# Mutating a minibinder against a TAXI family solute-binding protein

The target is the solute-binding subunit of a TAXI family TRAP transporter from Rhodospirillales, possibly a single domain of it.

Target sequence: MNIRIGTSEVDGTFHRQGEAIASFLRKKYTVETKPMTGSSVGSALGLDSGELEFGFSASNWIGRALRGENPFDNPISLRMVAPANVGPMFFVVREDSKLYHINDMRGCRVAVNFRDSGMFQHTKTIFGILGISFDEFAPVYVGFEEGAEKLIKGEIDAQWQCPIPNPVMTKLANKLNVRVLEYGSGQLEEVIEKGKFYRQTTMHKGSFRGVLSDTKQVGVLNVIATHERVNSEQVKDFVVSMITNARELGKIEELFTGLNDLFSEIGKEGRSIIEPGCVRLHDGAVEAYREFGLL

Starting 74-residue minibinder: MTIRELIKEFAELLDQIKETGGKDKELFRKAIKVYLKIEKKIFKDDFDDYSPDFEKLNDKQKLEKIKKNSFFRN

Predicted complex (target, then binder):
Amino acid sequence: MNIRIGTSEVDGTFHRQGEAIASFLRKKYTVETKPMTGSSVGSALGLDSGELEFGFSASNWIGRALRGENPFDNPISLRMVAPANVGPMFFVVREDSKLYHINDMRGCRVAVNFRDSGMFQHTKTIFGILGISFDEFAPVYVGFEEGAEKLIKGEIDAQWQCPIPNPVMTKLANKLNVRVLEYGSGQLEEVIEKGKFYRQTTMHKGSFRGVLSDTKQVGVLNVIATHERVNSEQVKDFVVSMITNARELGKIEELFTGLNDLFSEIGKEGRSIIEPGCVRLHDGAVEAYREFGLL
Amino acid sequence: MTIRELIKEFAELLDQIKETGGKDKELFRKAIKVYLKIEKKIFKDDFDDYSPDFEKLNDKQKLEKIKKNSFFRN
């Protein structure tokens, strides 16, 4: 009985998460983690072709695949399996700046990542919801590491960053006192309401030096997905393994430290937590959640 | 070309670059061209020009920046 799990490149976050899950599934299955060129998009294509049974993805790409939206040429009948983690996205400034809230970035130089990045796409979506035009600030199109260096040198005023844990910000915070910007009154709620794949997440005190209290941020849910045709027993076993080992997964892999809380949230708030953009759960996953009283 | 065909071609070019020890500069040029086609399919009419700093890079350097792009990592 073989399970193939699509991941990011070797030693990327999805790959580490995939190996952690695989270690528990290997009690019953022959499990192969498969680093996919194109990561989320590559995994969606591998699920479509039958090369994979499961794949890690940011949930927005699953939604695009289901609807046949760019870059996909055709709809793919994908189904949700389980949450993996929520990746908070945040703006960082020098502590001695006058910037405290998202609106304070108007008129400022803001690093928003490369134009070809998902991070830039998130900036466009969030600012669009909030009514902030790119003409109202000076965008700087650099990656995370270069942006951190520009922040140190005073060449930019703010930088768009993700996720937690964040090696770039950990390194930066040893060299520079920093602050994370907050959303203004009603802004976070509006982004969560109007953004199909966004959710509120807590960026915890001490995530890196300078995060002095818990702050609420916009996050994207990373998920494990499958194709509708994948055997329901395999999908059920996958979810059961994740639920029963959630705390141990958090000990093995840092990105799973919130996993048990994500499952608890499904139980408290319902299946919409794991069905962003109305992408439905696989029947095998529903069966697993029901057995644990989470649906 | 479909996104499936483009990603397959890109992956094969990356393997060839690895197998040739990075000594065939034409492979880097080809990989960049395929990547730009992938980008166009993802962003369509939303695609903007690269920064002047990116355009100054040689093809090997461009490829290394592309591989660190959040799209290919997530």

The site combines nonpolar target side chains (Val41, Leu45, Trp61, Pro71), a loop running from Thr37 to Ser39, and charged residues including Asp73, Arg115, Asp116, Lys124 and Glu146. All structures and binding changes described here are computational predictions, with no laboratory measurement. Every mutation is in the binder, and each variant is compared with the baseline, the best design up to that point.

## The C-terminal tail and its surroundings

Arg4Met + Ser70Thr + Phe71Asp is predicted to impair binding severely. In the baseline, Arg4 pairs with target Asp48, Ser70 hydrogen-bonds to the backbone of target Gly118, and Phe71 rests on target Gly38, Val41 and Trp61. The variant cannot be placed reliably. A carboxylate in Phe71's nonpolar surroundings is a plausible cause, as is the lost arginine charge.

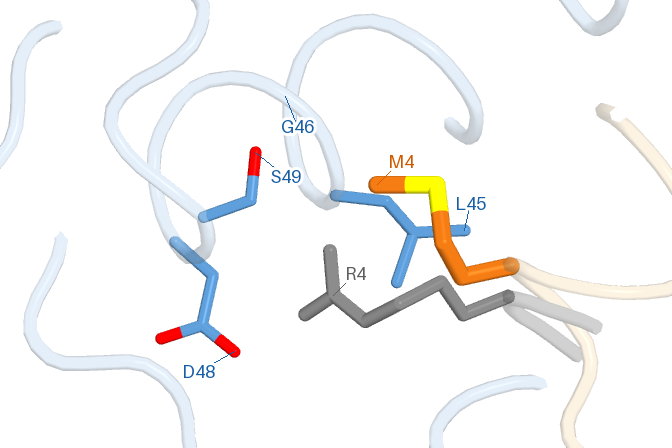
Arg4Met near target Leu45 and Asp48, with the old side chain gray, the new one orange and target residues blue. These views use one predicted model apiece and draw its polar contacts as dashes; a bond that most other predictions lack is treated as absent in the text.

Lys65Arg + Asn74Pro is predicted to be tolerated, with little change, and the baseline stands. Position 65 trades a salt bridge with target Glu146 for contact with Phe114. Pro74 gives up backbone hydrogen bonds to target Ser39 and Ser40 and settles against Ala58, His122 and Val220, which may compensate.

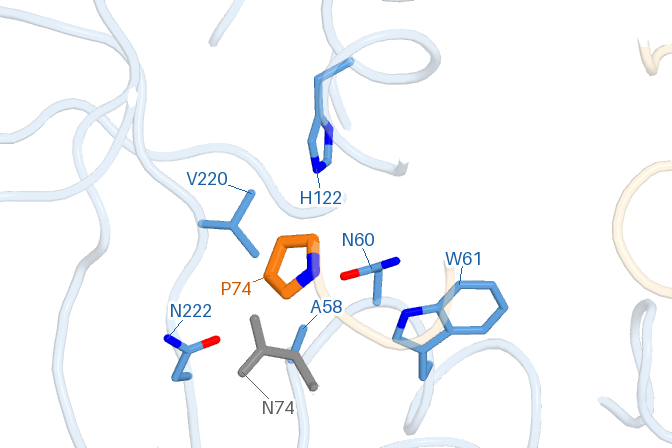
Asn74Pro near target Ala58, His122 and Val220, with the old binder superimposed on the new pose.

Lys44Leu + Tyr50Trp ranks level with the baseline and is not adopted. Leu44 makes fuller contact with target Asn70, while Trp50 loses the tyrosine's hydrogen bond to target Asp116 and only grazes Arg115. Gain and loss may cancel.

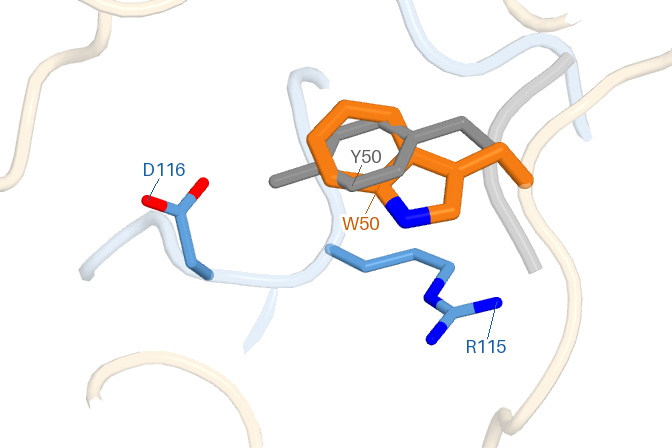
Tyr50Trp beside target Arg115 and Asp116.

Ala11Val + Phe71Tyr + Phe72Tyr ranks far worse. No dependable pose emerges. Ala11 and Phe72 originally lie against target Thr37, with Phe71 nearby on Gly38. All three side chains grow, so crowding along this loop is one possible explanation.

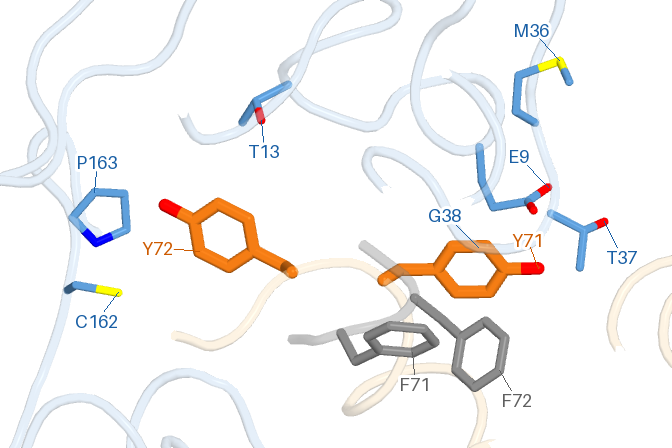
Phe71Tyr and Phe72Tyr near target Thr37 and Gly38, with the variant superimposed on the earlier pose.

Thr20Ser + Phe43Ile + Asn74Tyr is predicted to improve binding and becomes the baseline. The terminal Tyr74 keeps the main-chain hydrogen bond to target Ser40, adds a hydrogen bond to Thr13, and lies against Thr13 and Pro163. Position 43, in helix 2, shifts from target Asp116 and Gln121 to Arg115 and Asp116, while position 20 stays off the interface. Tyrosine's combination of ring and hydroxyl may supply the gain, but its effect is not isolated.

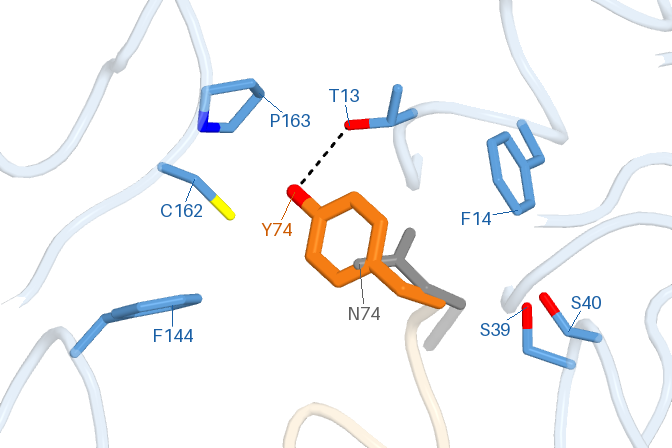
Asn74Tyr among target Thr13, Phe14, Ser40 and Pro163.

## Helix 2 and the charged rim

Lys41Leu + Asp45Tyr is computed to be highly unfavorable. The baseline's Lys41 forms a salt bridge with target Asp73, and its Asp45 forms one with target Lys124. Neither neutral replacement can do this, which may be why the variant finds no reliable pose.

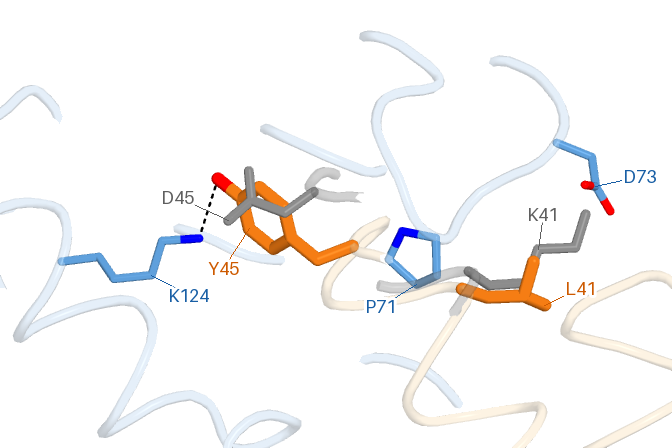
Lys41Leu and Asp45Tyr with target Pro71, Asp73 and Lys124.

Arg4Ser + Asp45Asn + Asp53Leu is predicted to weaken binding. The mutations remove salt bridges to target Asp48, Lys124 and Lys150, respectively. Ser4 still touches target Leu45, but Asn45 disengages and Leu53 merely brushes target Glu146. Together, these rim charges appear useful.

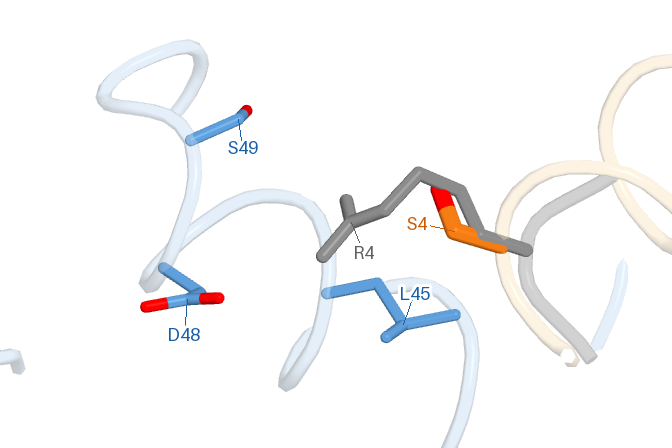
Arg4Ser near target Leu45 and Asp48.

Tyr35His + Ile42Asn + Phe72Tyr ranks worse. His35 preserves the hydrogen bond to target Asp116 but not the packing, and polar Asn42 loosens the contact that isoleucine makes with target Pro71 and Asp116. Tyr72 moves from target Thr37 toward Val41 and Trp61, while Phe71 loses target Val41. The new contacts apparently do not repay the losses.

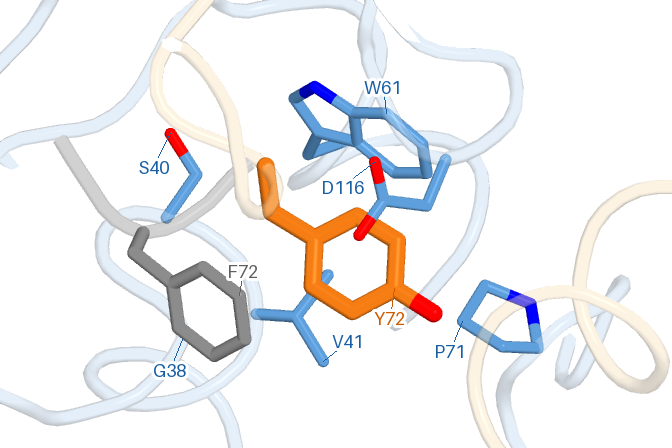
Phe72Tyr near target Gly38, Val41 and Trp61, with the old binder superimposed on the new pose.

Glu39Asp + Lys41Glu + Phe72His is predicted to be very damaging. Its position on the target is uncertain. Glu41 would face target Asp73 with a like charge, Asp39 retains an acid where glutamate sits near target Asp116, and His72 offers a more polar ring to target Thr37. The charge reversal is a likely contributor.

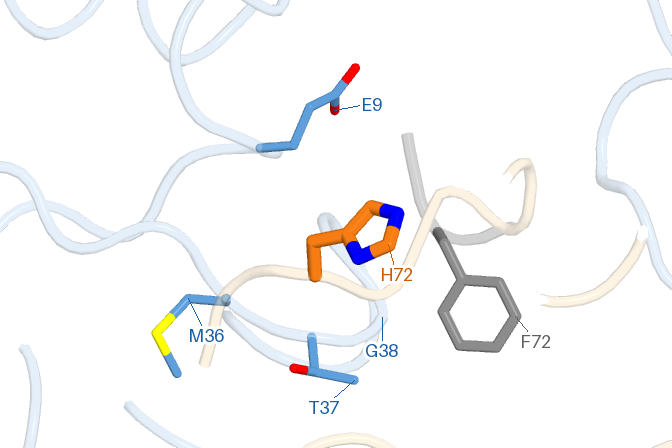
Phe72His near target Thr37 and Gly38, with the variant superimposed on the earlier pose.

Lys8Glu + Asp53Glu is predicted to be advantageous, and both mutations are carried forward. The contacts do not explain this result. Position 8 has no stable partner before or after, and the salt bridge from position 53 to target Lys150 fades to a marginal contact.

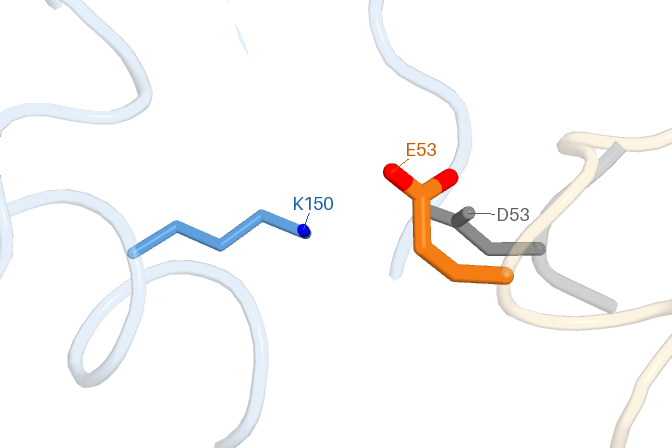
Asp53Glu beside target Lys150.

Thr2Arg + Ser51Glu is predicted to strengthen binding, making it the new baseline. Arg2 lies against target Asp73, as threonine does. Ser51 has no lasting contact, whereas Glu51 packs against target Arg115 and forms a salt bridge with it. This new pair is the most evident explanation, though a positive charge near Asp73 could also help.

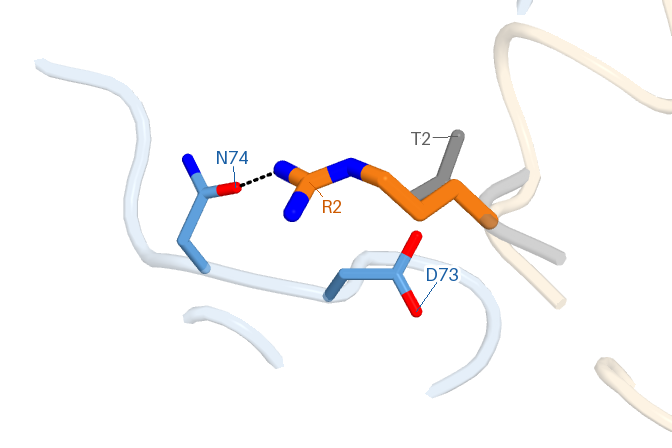
Thr2Arg near target Asp73 and Asn74.

## The binder's loops and flanking helices

Glu51Asp + Arg73Phe ranks much worse, leaving the baseline in place. The shorter Asp51 loses target Arg115 and touches Tyr141 instead. The binder's Arg73 forms salt bridges with target Glu9 and Glu145, whereas Phe73 relocates to Gly38 and Val41. Its nonpolar contacts seem a poor exchange for the lost charge pairs.

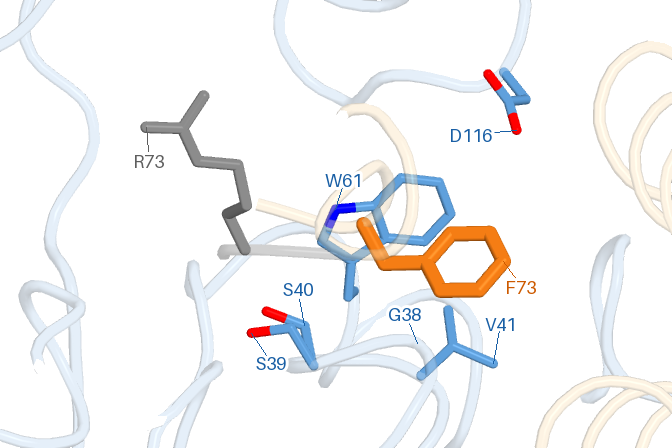
Arg73Phe near target Gly38, Val41 and Trp61, with the old binder superimposed on the new pose.

Tyr35His + Ser70His + Arg73Gly is predicted to impair binding sharply. His35 again holds its hydrogen bond to target Asp116, but His70 leaves the serine's place on target Phe144 and Gly73 makes no stable contact. Phe71 also comes away from target Val41 and Trp61, suggesting that the tail's residues position one another.

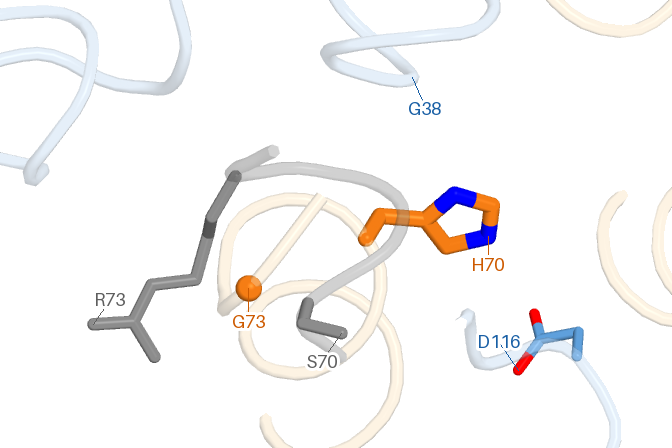
Arg73Gly and Ser70His with target Gly38 and Asp116, the old binder superimposed on the new pose.

Ala11Val + Glu51Arg is computed to be strongly unfavorable. Val11 still meets target Thr37, but Arg51 loses the salt bridge to target Arg115 and may be repelled by it. The binder shifts, and Ile43 and Phe47 also lose that arginine. Added bulk at position 11 could contribute.

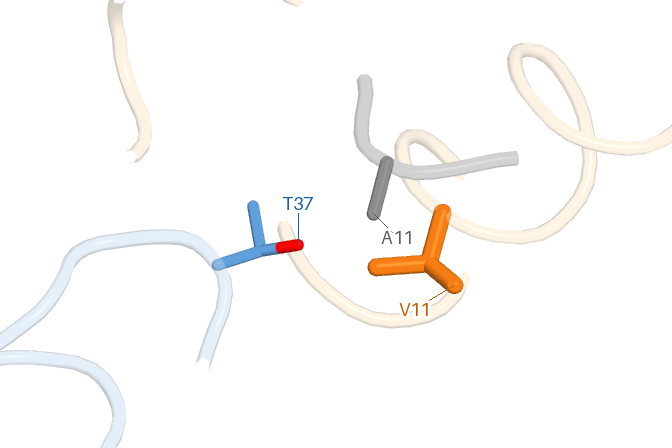
Ala11Val against target Thr37.

Tyr50Leu + Asn69Gly is predicted to weaken binding greatly. Tyr50 has only a glancing contact to lose, with target Arg115. Asn69, however, rests on target Phe114 and hydrogen-bonds to Asp116, and glycine does neither. Contacts made by Ser70, Phe71 and Arg73 also disappear, consistent with Asn69 steadying the tail.

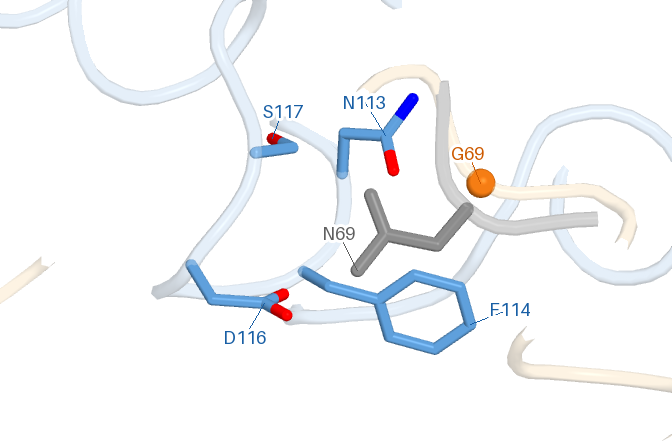
Asn69Gly near target Phe114 and Asp116.

Ile3Ala + Lys65Glu ranks far below the baseline. The modelled complex is too uncertain to interpret. Alanine would shrink the nonpolar surface that Ile3 presents to target Leu45 and Pro71, and Glu65 would turn a salt bridge with target Glu146 into repulsion. Either could account for the drop.

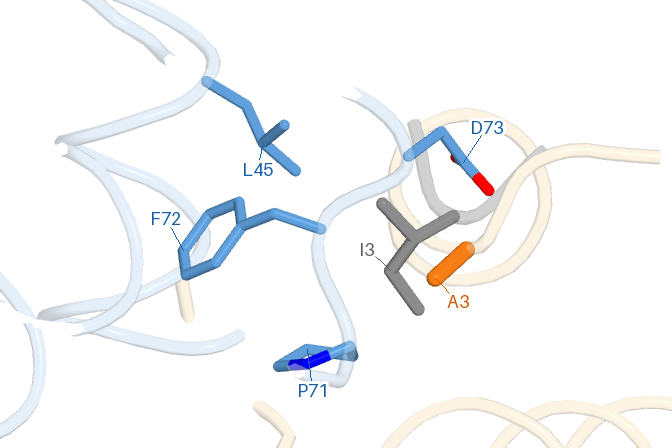
Ile3Ala near target Leu45 and Pro71, with the variant superimposed on the earlier pose.

Lys41His + Phe72Tyr is predicted to be highly damaging. His41, shorter and mostly uncharged, loses the salt bridge to target Asp73. Tyr72 leaves target Thr37 and only skims Glu9, Gly38 and Ser39, while Tyr74 loses its packing on target Thr13. Both helix 2 and the tail thus appear less well anchored.

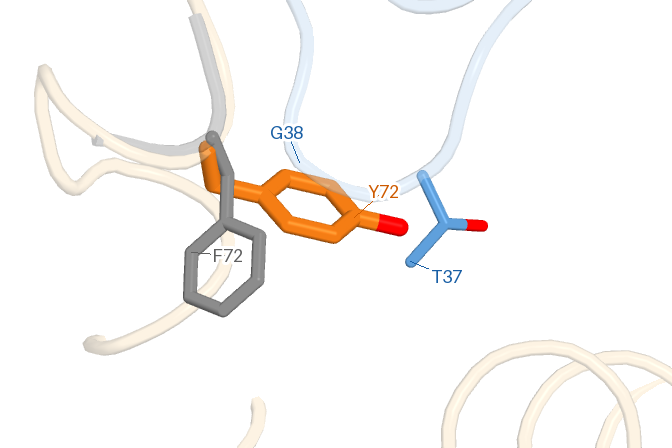
Phe72Tyr beside target Thr37 and Gly38.

## What the target favors

The best design carries Thr2Arg + Lys8Glu + Thr20Ser + Phe43Ile + Ser51Glu + Asp53Glu + Asn74Tyr. It ranks far better than the starting design, and its interface is predicted with confidence.

Final sequence: MRIRELIEEFAELLDQIKESGGKDKELFRKAIKVYLKIEKKIIKDDFDDYEPEFEKLNDKQKLEKIKKNSFFRY

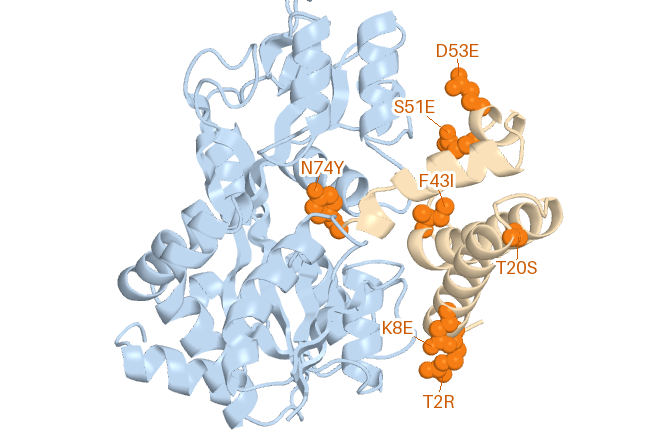
The final complex, with the target pale blue, the binder pale orange and side chains that differ from the start as orange spheres.

Because every variant combines mutations, preferences at single positions remain inferences. The predictions favor a closely fitted C-terminal tail. Asn69 bonds to target Asp116, the small Ser70 meets target Phe144, and phenylalanines at 71 and 72 cover target Val41, Trp61 and Thr37. Arg73 pairs with target Glu9 and Glu145, and Tyr74 reaches target Thr13 and Phe14.

On the helices, they favor nonpolar side chains, with isoleucines at 3 and 42 against target Pro71, another at 43 against target Arg115 and Asp116, and a small alanine at 11. Tyr35 supplies both packing and a hydrogen bond at target Asp116. Around the rim, they favor complementary charges: Lys41 for target Asp73, a basic residue at 65 near target Glu146, glutamate at 51 for target Arg115, and acids at 45 or 46 for target Lys124 and at 53 for target Lys150.

The predictions argue against neutralizing or reversing these charges, shortening Glu51, replacing Asn69 or Arg73 with glycine, and making Phe71 or Phe72 more polar, even by a single hydroxyl.